The target was an ankyrin repeat protein, or possibly one domain of it, from the root-knot nematode Meloidogyne incognita. Its site lay mainly toward the N-terminus, on helices and adjoining loops rich in asparagine.

Target sequence: MDIFMASSIGNYALVEEYILNNNELVNYKNKKGWTPIMYSAQSGNMDVCKLLLDNGANPELTNDVGKNANDLAVYWGHPPFN

Starting antibody Fv: VH: EVQLVESGGGLIQPGGSLRLSCAASGLTVSSYTISWVRQAPGKGLEWVSVIDRNGRIKYADSVKGRFTISRDNSKNTLYLQMNSLRAEDTAVYYCARLGFDDSSWGQGTLVTVSS VL: DIQMTQSPSSLSASVGDRVTITCQASQDIYYYLNWYQQKPGKAPKLLIYDADSLQTGVPSRFSGSGSGTDFTFTISSLQPEDIATYYCQQSLNTSYTFGQGTRLEIK

Predicted structure:
């Protein structure tokens, strides 16, 4: 599975492995404009969110519908993060 | 507009040393993974070294222990210190941002290692 | 390091031909593979990223496919300006290794 799916399901070890191999993935947008932290925020996987933030994830980036990671966390009923 | 400009190439004897520079504009070198890639005359592209935005460094096996990549963030410049040069190090050396949906390359600087 | 094996090393074809170049990775790289075009005396140009995504401004006759370890680059109808050397490059790991290259010539 790619980093977007790993982030969505909360697979911390695989997300960490991806970042160690190529930390450019931390803010890489897929075809819908989603970054890995948007997926972990949407799914409420806050340990993965922290991992991504500690490795330079920018939670202010927006997807193709203008939502950032915090917007997605709050919309799906999870605590916001800063 | 991203620009990468390599300099420091030249003719050097085997066993000699040379330092290459890559001056960047339109891109902050500390914010991206930046690589050195070389191409021997008439040959293919060979990745040489990389420094990522966290300062993590990797080298190709052919240059480990002889080459050192570094950067000076205040000058927005990447360096490649090349020691113990060999004839097989003769190549055009490119500074490049290599990634997923984006790449930026300099025009290269020629290093010739010949007695 | 992830080794990239490209085939063939050289290829000669006529204008209008379909051209296929293959690339094999020494390990599973998922879809993290790029294709570059290099013309003599120039720096390489990114054509395809993430195995099958066409870079902005690249003609639609260029395409890529594959995942895992086996990848294919295709020119659907070869044009005279497509004379170049083509390289695959893995982007899974920041040791951004390249294939050996495929030199493409027009008959």
């Amino acid at each position: 599975m790619d980093i977007f799916m790993a982030s969505s399901i909360g697979n911390y070890a695989l997300v960490e492995e991806y970042i160690l191999n190529n930390n450019e993935l931390v803010n890489y947008k897929n075809k819908k404009g989603w970054t890995p932290i948007m997926y972990s925020a949407q799914s409420g996987n806050m340990d993965v969110c922290k991992l991504l933030l500690d490795n330079g994830a920018n939670p202010e980036l927006t997807n193709d519908v203008g939502k950032n990671a915090n917007d997605l966390a709050v919309y799906w009923g999870h605590p916001p993060f800063n | 507009e991203v620009q990468l400009v390599e300099s420091g190439g030249g003719l050097i004897q085997p066993g000699g040393s040379l330092r290459l520079s890559c001056a960047a504009s339109g891109l902050t070198v500390s914010s991206y993974t930046i690589s050195w890639v070389r191409q021997a005359p008439g040959k293919g592209l060979e990745w040489v070294s990389v420094i990522d935005r966290n300062g993590r460094i990797k080298y190709a096996d052919s240059v480990k222990g002889r080459f050192t990549i570094s950067r000076d963030n205040s000058k927005n410049t990447l360096y490649l210190q090349m020691n113990s040069l060999r004839a097989e190090d003769t190549a055009v050396y490119y500074c490049a941002r290599l990634g997923f949906d984006d790449s930026s390359w300099g025009q290269g600087t020629l290093v010739t290692v010949s007695s | 390091d992830i080794q990239m094996t490209q085939s063939p090393s050289s290829l000669s074809a006529s204008v209008g031909d379909r051209v296929t170049i293959t690339c094999q990775a020494s390990q599973d790289i998922y879809y993290y593979l790029n294709w570059y075009q290099q013309k003599p005396g120039k720096a390489p140009k990114l054509l395809i990223y993430d195995a099958d995504s066409l870079q902005t401004g690249v003609p639609s006759r260029f395409s890529g496919s594959g995942s895992g370890t086996d990848f294919t680059f295709t020119i659907s109808s070869l044009q005279p300006e497509d004379i170049a050397t083509y390289y695959c490059q893995q982007s899974l790991n920041t040791s951004y290794t390249f294939g050996q290259g495929t030199r493409l010539e027009i008959k």

All structures and binding effects described here were computed, and none was measured in a laboratory. Numbering runs sequentially along each chain. Binder residues are marked HC (heavy chain) or LC (light chain), and unmarked residues belong to the target.

At the start, HC Thr33 and HC Arg97 held Glu24, while HC Phe100 lay against Asn22, Glu24, Leu25 and Tyr28. CDR-H2 and CDR-L3 hydrogen-bonded along the stretch from Leu20 to Asn23, CDR-L1 met Asp2, Tyr18 and Leu25, and CDR-L2 reached Tyr28 and Lys31. Each mutant was built on, and compared with, the best design so far, called the working design.

## Mutant 1: CDR-L1 and L3

LC Y31L/Y32F/N93S/Y96E was predicted to destabilize the complex severely. LC Tyr31, LC Asn93 and LC Tyr96 had hydrogen-bonded to Asp2, Asn21 and Asn22, respectively. The mutant could not be placed reliably, so its contacts were unknown, but losing those partners and adding an acid near Glu24 may both have hurt.

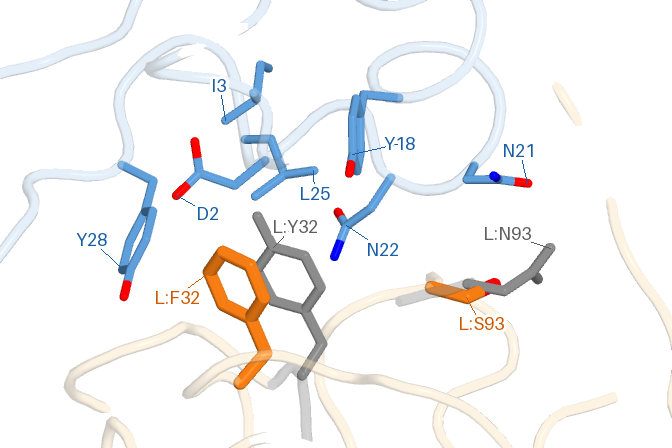
LC Y32F/N93S near target Tyr18, Asn21 and Leu25, with old side chains gray, new ones orange and target residues blue. The close-ups each come from a single predicted structure, whose polar contacts are dashed; some don't hold up in repeat predictions, and the text doesn't count them.

## Mutant 2: CDR-L1

By the model, LC Y30G/Y31G/Y32K was far less likely to bind, and no dependable arrangement emerged. The tyrosines had covered Asp2, Tyr18 and Leu25. Glycine offers no side chain and loosens a loop, so much of that packing probably vanished.

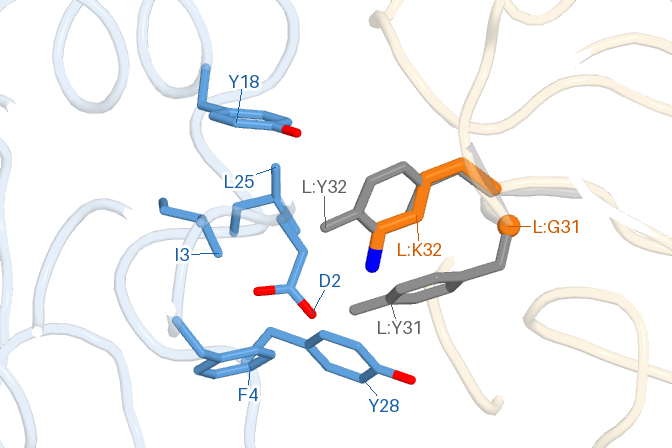
LC Y31G/Y32K, laid onto the earlier pose, near target Asp2, Tyr18 and Leu25.

## Mutant 3: CDR-H2, H3 and L2

A large predicted destabilization followed HC D52K/F100L/D101N with LC D50E. HC Asp52 had hydrogen-bonded to Asn23, and the other three residues had all touched Tyr28. With the mutant's position uncertain, the charge reversal beside Asn23 could not be separated from the remodelling around Tyr28.

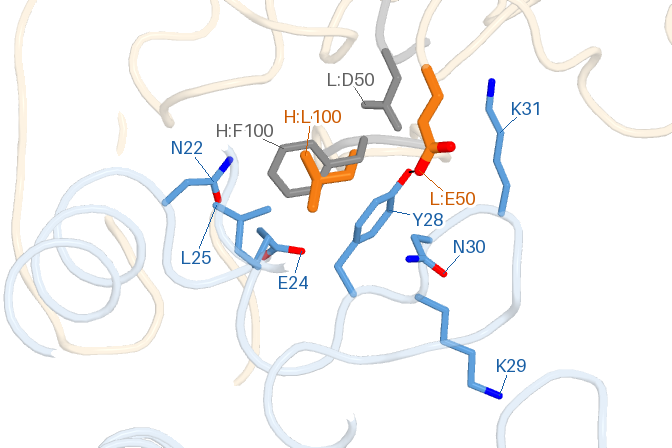
HC F100L and LC D50E near target Glu24, Leu25 and Tyr28.

## Mutant 4: CDR-H2 and L3

HC R56D with LC T94N/Y96F made binding much less likely in the model, leaving no trustworthy structure. HC Arg56 had bonded to the Leu20 backbone, LC Thr94 to the Asn21 backbone, and LC Tyr96 to Asn22. Aspartate cannot donate a hydrogen bond as arginine does, and phenylalanine lacks tyrosine's hydroxyl, which plausibly weakened this polar patch.

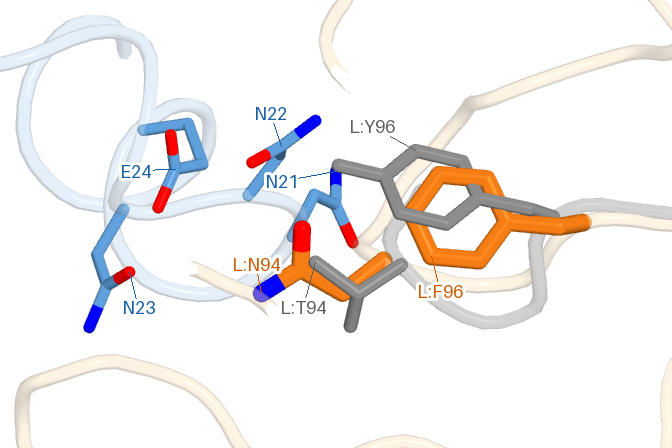
LC T94N/Y96F, superimposed on the earlier pose, near target Asn21 and Asn22.

## Mutant 5: CDR-H1, H2 and L1

HC T33V/D52S/N54Y with LC Y32Q was predicted to destabilize the complex greatly, and its placement was unresolved. Valine matches threonine in shape but lacks the hydroxyl that HC Thr33 offered Glu24, one possible cause. The residues contacting Asn23, Tyr18 and Leu25 changed as well.

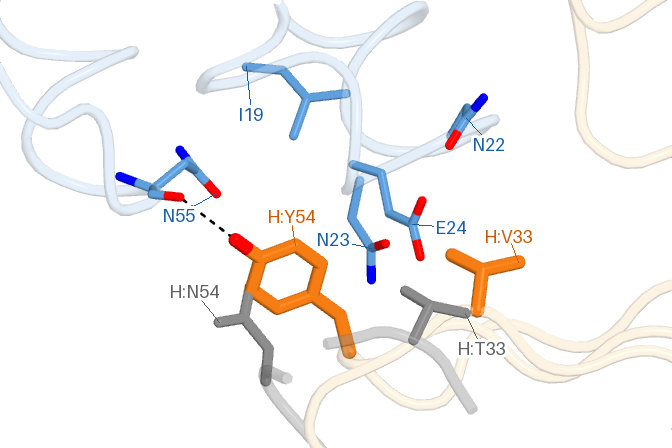
HC T33V/N54Y near target Asn23, Glu24 and Asn55.

## Mutant 6: CDR-H2, H3 and L3

HC N54S/F100L with LC L92F was predicted to stabilize the complex and became the working design. HC Ser54 hydrogen-bonded to Asn23, which the asparagine had only grazed. HC Leu100 gave up Asn22 but still packed against Glu24, Leu25 and Tyr28.

LC Phe92 made just glancing contact where leucine had rested on Tyr18. LC Tyr30 also left Tyr18, and LC Asn93 traded its hydrogen bond to Asn21 for packing. The new bond to Asn23 may have helped, though no substitution was tested alone.

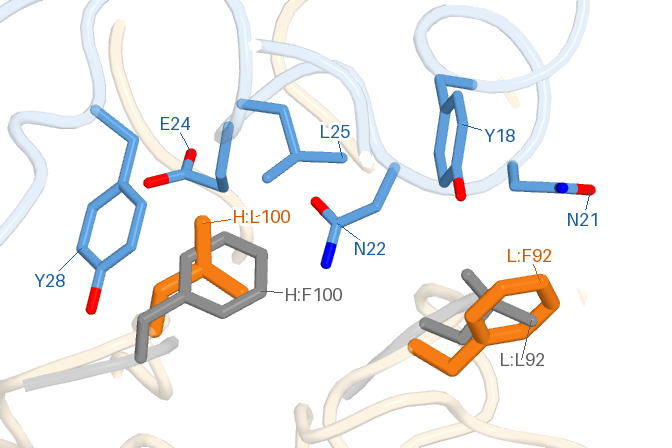
HC F100L and LC L92F near target Tyr18, Glu24, Leu25 and Tyr28.

## Mutant 7: CDR-H2, H3 and L3

The model found HC D52Q/R97E with LC Y96F far less likely to bind and could not settle on a pose. HC Arg97 had formed a salt bridge with Glu24, so glutamate probably turned attraction into repulsion. The hydroxyl that LC Tyr96 offered Asn22 was also removed.

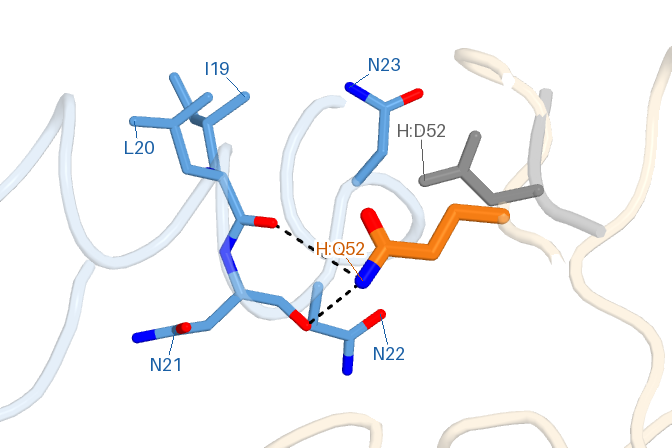
HC D52Q near target Asn21, Asn22 and Asn23.

## Mutant 8: CDR-H2 and L1

HC R53N with LC Y30F/Y32H was more likely to bind, by the model, and was carried forward. HC Asn53 hydrogen-bonded to Asn23, replacing the arginine's bonds to the Asn23 and Asn55 backbone. LC Phe30 packed on Asp2 as well as Met1, while LC His32 only brushed Leu25, where tyrosine had packed. Better coverage of the target's N-terminus may have contributed, but the contacts did not clearly explain the gain.

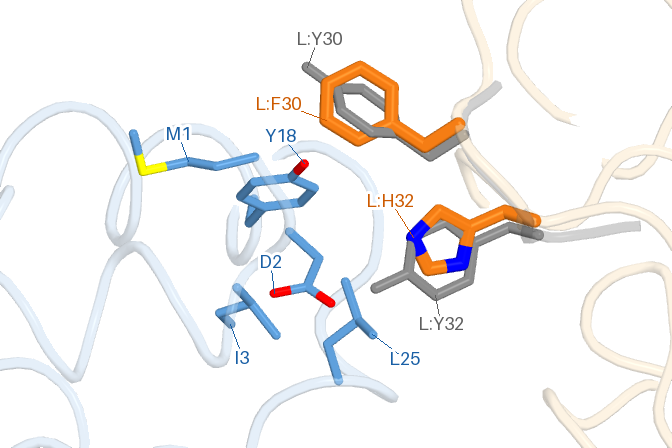
LC Y30F/Y32H near target Met1, Asp2 and Leu25.

## Mutant 9: CDR-H2 and L1

For HC N53D/R56L with LC F30Y/Y31R, the prediction was a sharp destabilization, with no credible pose. Leucine could not replace the hydrogen bonds from HC Arg56 to the Ile19 and Leu20 backbone, and the partners of Asn23 and Met1 changed too. An arginine near Asp2, attractive in principle, did not rescue the combination.

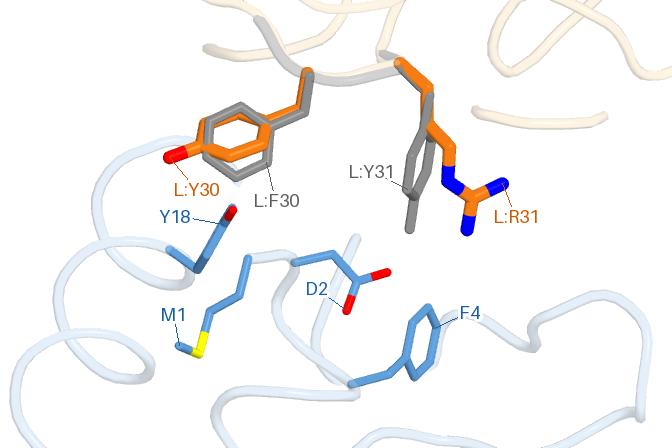
LC F30Y/Y31R, laid onto the earlier pose, near target Met1 and Asp2.

## Mutant 10: CDR-H3 and L3

HC D101K with LC N93Q/T94N was much less likely to bind in the model. The original residues had packed on Tyr28, Asn21 and Asn22, and LC Thr94 had paired with the Asn21 backbone. The mutant's geometry was too uncertain to explain the loss.

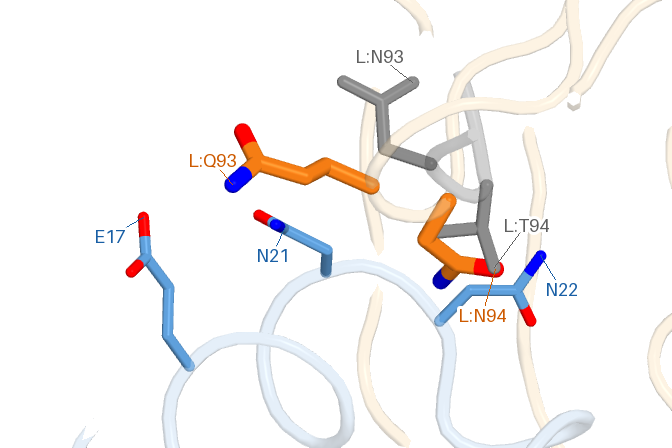
LC N93Q/T94N, overlaid on the earlier pose, near target Asn21 and Asn22.

## Mutant 11: CDR-H2, L1 and framework

HC D52S with LC Y31N/Y49F was predicted to be strongly destabilizing, again without a reliable structure. Shorter side chains replaced those bonding to Asn23 and Asp2, and may have fallen short of them. LC Tyr49, in the framework, had hardly reached Tyr28.

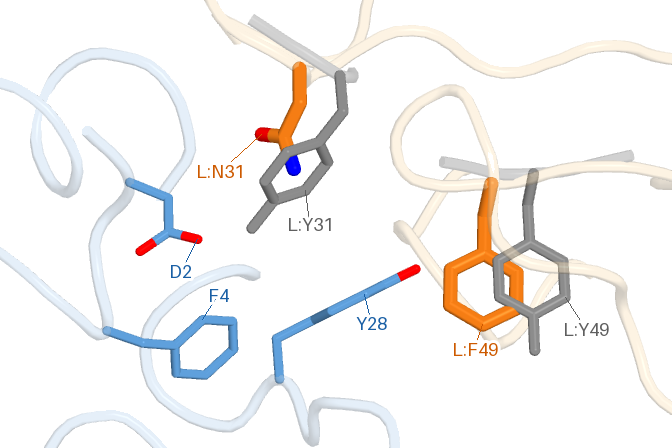
LC Y31N/Y49F near target Asp2, Phe4 and Tyr28.

## Mutant 12: CDR-H3, L2 and L3

Modelled binding became far less likely with HC L100F/D101S and LC S53F/S91W. LC Trp91 kept the backbone bond to Asn22 and added packing on Leu25 and Tyr28, and LC Phe53 leaned on Lys31. However, HC Phe100 lost Leu25, HC Ser101 lost Tyr28, and LC Tyr96 lost its bond to Asn22. The added rings may have crowded out existing contacts.

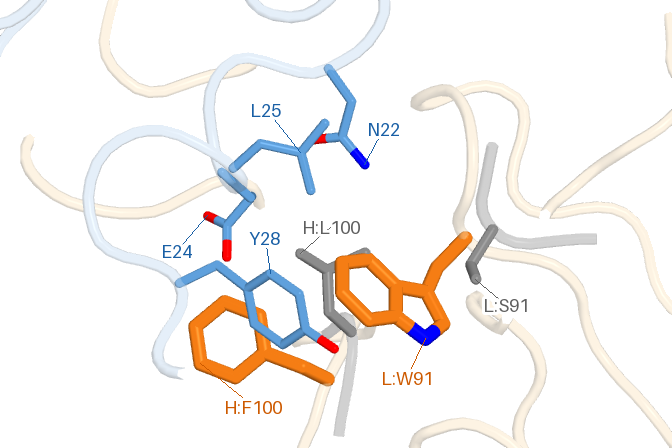
HC L100F and LC S91W near target Asn22, Leu25 and Tyr28.

## Mutant 13: CDR-H2, L1 and L3

HC D52L with LC F30I/T94E/Y96D destabilized the predicted complex heavily, and no convincing pose remained. Leucine could not hydrogen-bond to Asn23, and the ring against Met1 and Asp2 was gone. The new acids in CDR-L3 were probably unwelcome near Glu24.

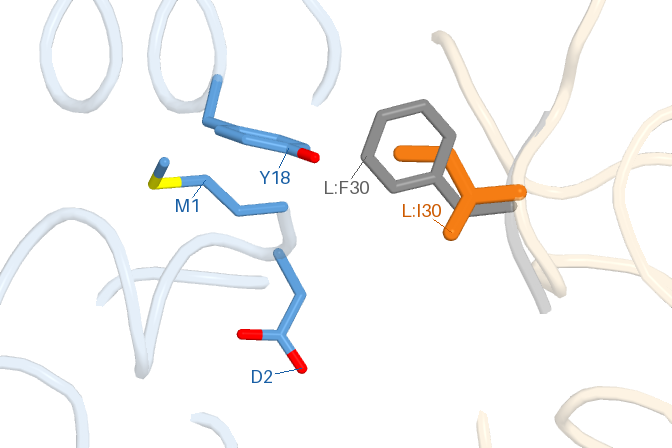
LC F30I, laid onto the earlier pose, near target Met1, Asp2 and Tyr18.

## Mutant 14: CDR-H1, H2 and H3

By the model, HC T33R/R56K/D101E was far less likely to bind, and its orientation was undetermined. HC Thr33 had held Glu24 closely through both backbone and side chain, so arginine may have been too large despite its complementary charge. The contacts with Ile19, Leu20 and Tyr28 were also at stake.

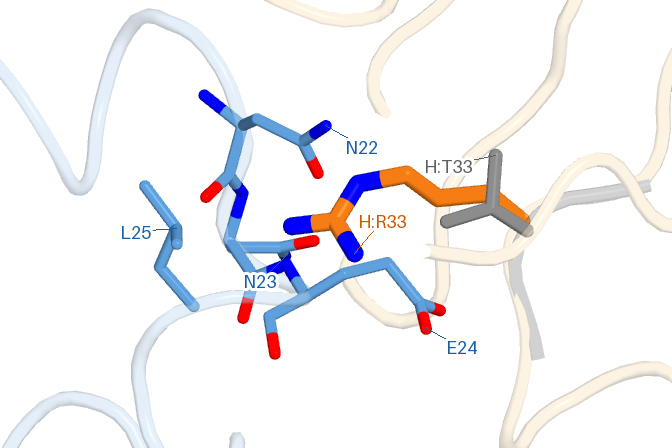
HC T33R, superimposed on the earlier pose, near target Asn23 and Glu24.

## Mutant 15: CDR-H2, L1 and L3

HC D52T/S54I with LC Y31L/T94S was predicted to destabilize the complex substantially. Both HC positions lost their hydrogen bonds to Asn23, LC Leu31 scarcely reached Asp2, and LC Ser94 no longer paired with the Asn21 backbone. Bonds elsewhere to Ile19 and from LC Asp50 to Tyr28 also broke. New ones, from HC Asp101 to Tyr28 and LC His32 to Tyr18, apparently did not compensate.

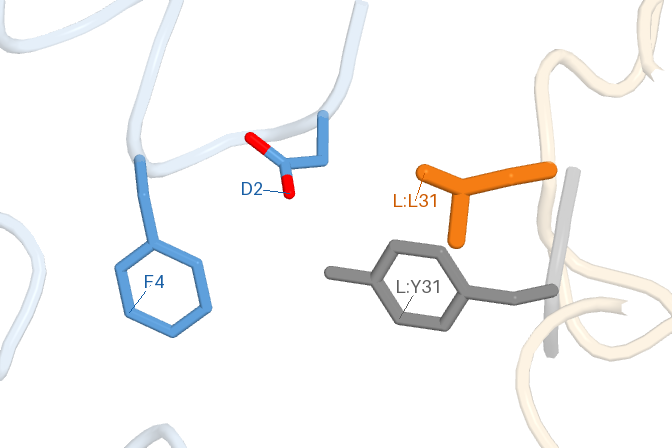
LC Y31L near target Asp2 and Phe4.

## Mutant 16: CDR-L1 and L3

LC Y31E/N93Q/T94N/Y96R was predicted to stabilize the complex and took over as the working design. LC Arg96 exchanged the tyrosine's bond to Asn22 for a salt bridge with Glu24. LC Asn94 kept the backbone pairing with Asn21, LC Phe92 gained a backbone bond to Asn22, and LC His32 packed on Leu25 and Tyr28.

There were apparent costs: LC Glu31 put like charge beside Asp2, LC Gln93 made little contact, HC Arg56 lost its bonds to the target backbone, and HC Asp101 eased off Tyr28. The salt bridge was the likeliest benefit, though it was not isolated. LC N93Q/T94N had also appeared in mutant 10, so its value could not be judged apart from its companions.

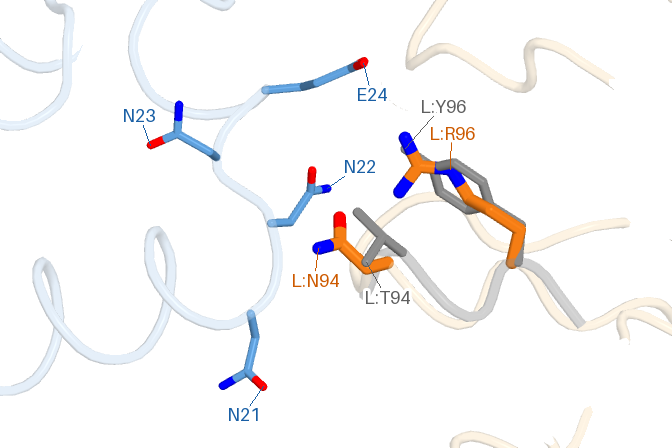
LC T94N/Y96R near target Asn21, Asn22 and Glu24.

## Mutant 17: CDR-H2, H3 and L3

HC S54N/D101K with LC F92L left predicted stability essentially unchanged, and the working design stayed. HC position 54 remained marginal. HC Lys101 packed on Tyr28 and bonded to the Lys29 backbone, while LC Leu92 kept Tyr18 and Asn22 but lost Leu25, as did LC His32. These gains and losses may have cancelled.

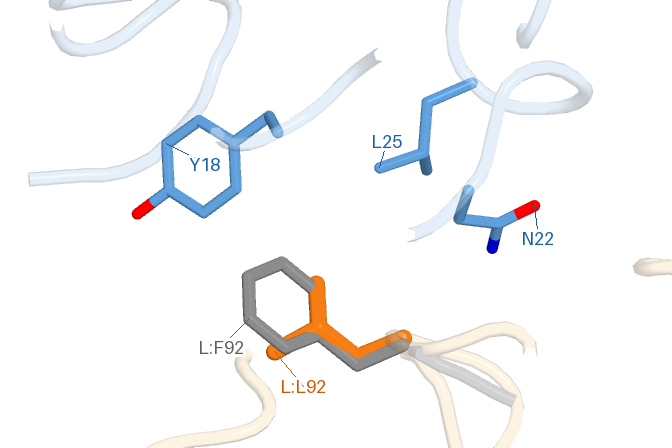
LC F92L near target Tyr18, Asn22 and Leu25.

## Mutant 18: CDR-H3, L1, L2 and L3

HC R97K with LC F30Y/D52T/S91R was much less likely to bind, according to the model, and the antibody shifted on the target. HC Lys97 still bridged to Glu24 and LC Arg91 bonded to Asn22, but LC Tyr30 left Met1 and Asp2, and LC Thr52 lost the salt bridge with Lys31. Packing on Leu20 and Glu24 also diminished, and new bonds to Asn23 and Asn27 seemingly could not make up for it.

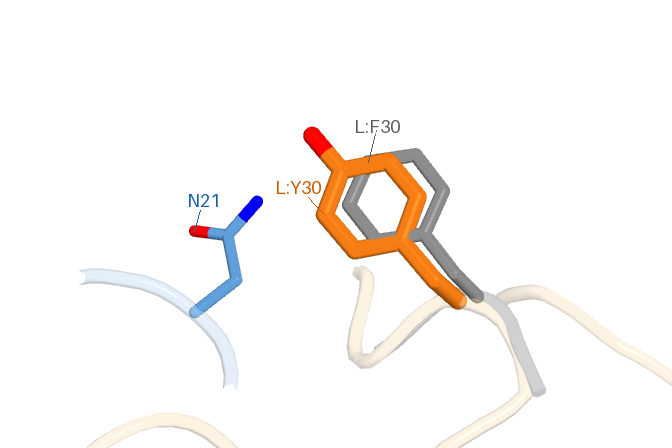
LC F30Y near target Asn21, with the old binder laid onto the new pose.

## What the target wanted

Mutant 16 was the best design overall, carrying HC R53N/N54S/F100L and LC Y30F/Y31E/Y32H/L92F/N93Q/T94N/Y96R. It had a confidently modelled interface and was predicted to be far more likely to bind than the start.

Final sequences: VH: EVQLVESGGGLIQPGGSLRLSCAASGLTVSSYTISWVRQAPGKGLEWVSVIDNSGRIKYADSVKGRFTISRDNSKNTLYLQMNSLRAEDTAVYYCARLGLDDSSWGQGTLVTVSS VL: DIQMTQSPSSLSASVGDRVTITCQASQDIFEHLNWYQQKPGKAPKLLIYDADSLQTGVPSRFSGSGSGTDFTFTISSLQPEDIATYYCQQSFQNSRTFGQGTRLEIK

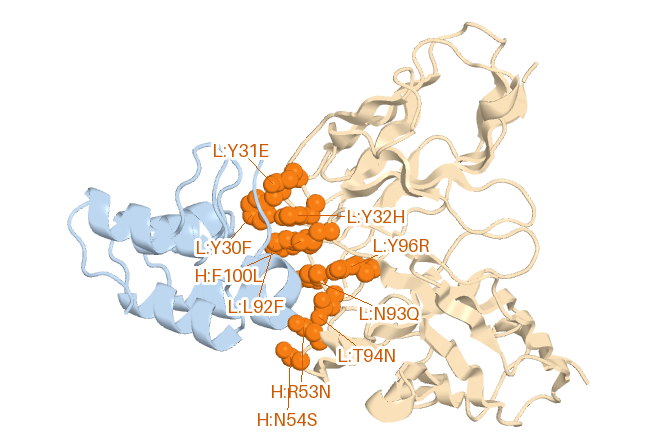
The final complex, with the target pale blue, the binder pale orange and side chains that differ from the start as orange spheres.

Because substitutions always came in groups, the preferences at single positions remained inferences. The predictions favored surrounding Glu24 with arginines at HC 97 and LC 96 and a small hydroxyl side chain at HC 33. They favored polar partners for the asparagines: HC Asn53 for Asn23, HC Lys58 for Asn21, and the CDR-L3 backbone for Asn21 and Asn22. Packing came from HC Leu100 and LC His32 on Leu25 and Tyr28, LC Phe92 on Tyr18 and Leu25, and LC Phe30 on Met1 and Asp2. The acids LC Asp50 and LC Asp52 suited Tyr28 and Lys31.

The predictions disfavored combinations that put acids at HC 97 or LC 96, stripped the rings from CDR-L1, or placed a bulky residue at LC 91. Every mutant that replaced HC Thr33, HC Asp52 or HC Arg56 also fared much worse, so the models favored leaving those residues in place.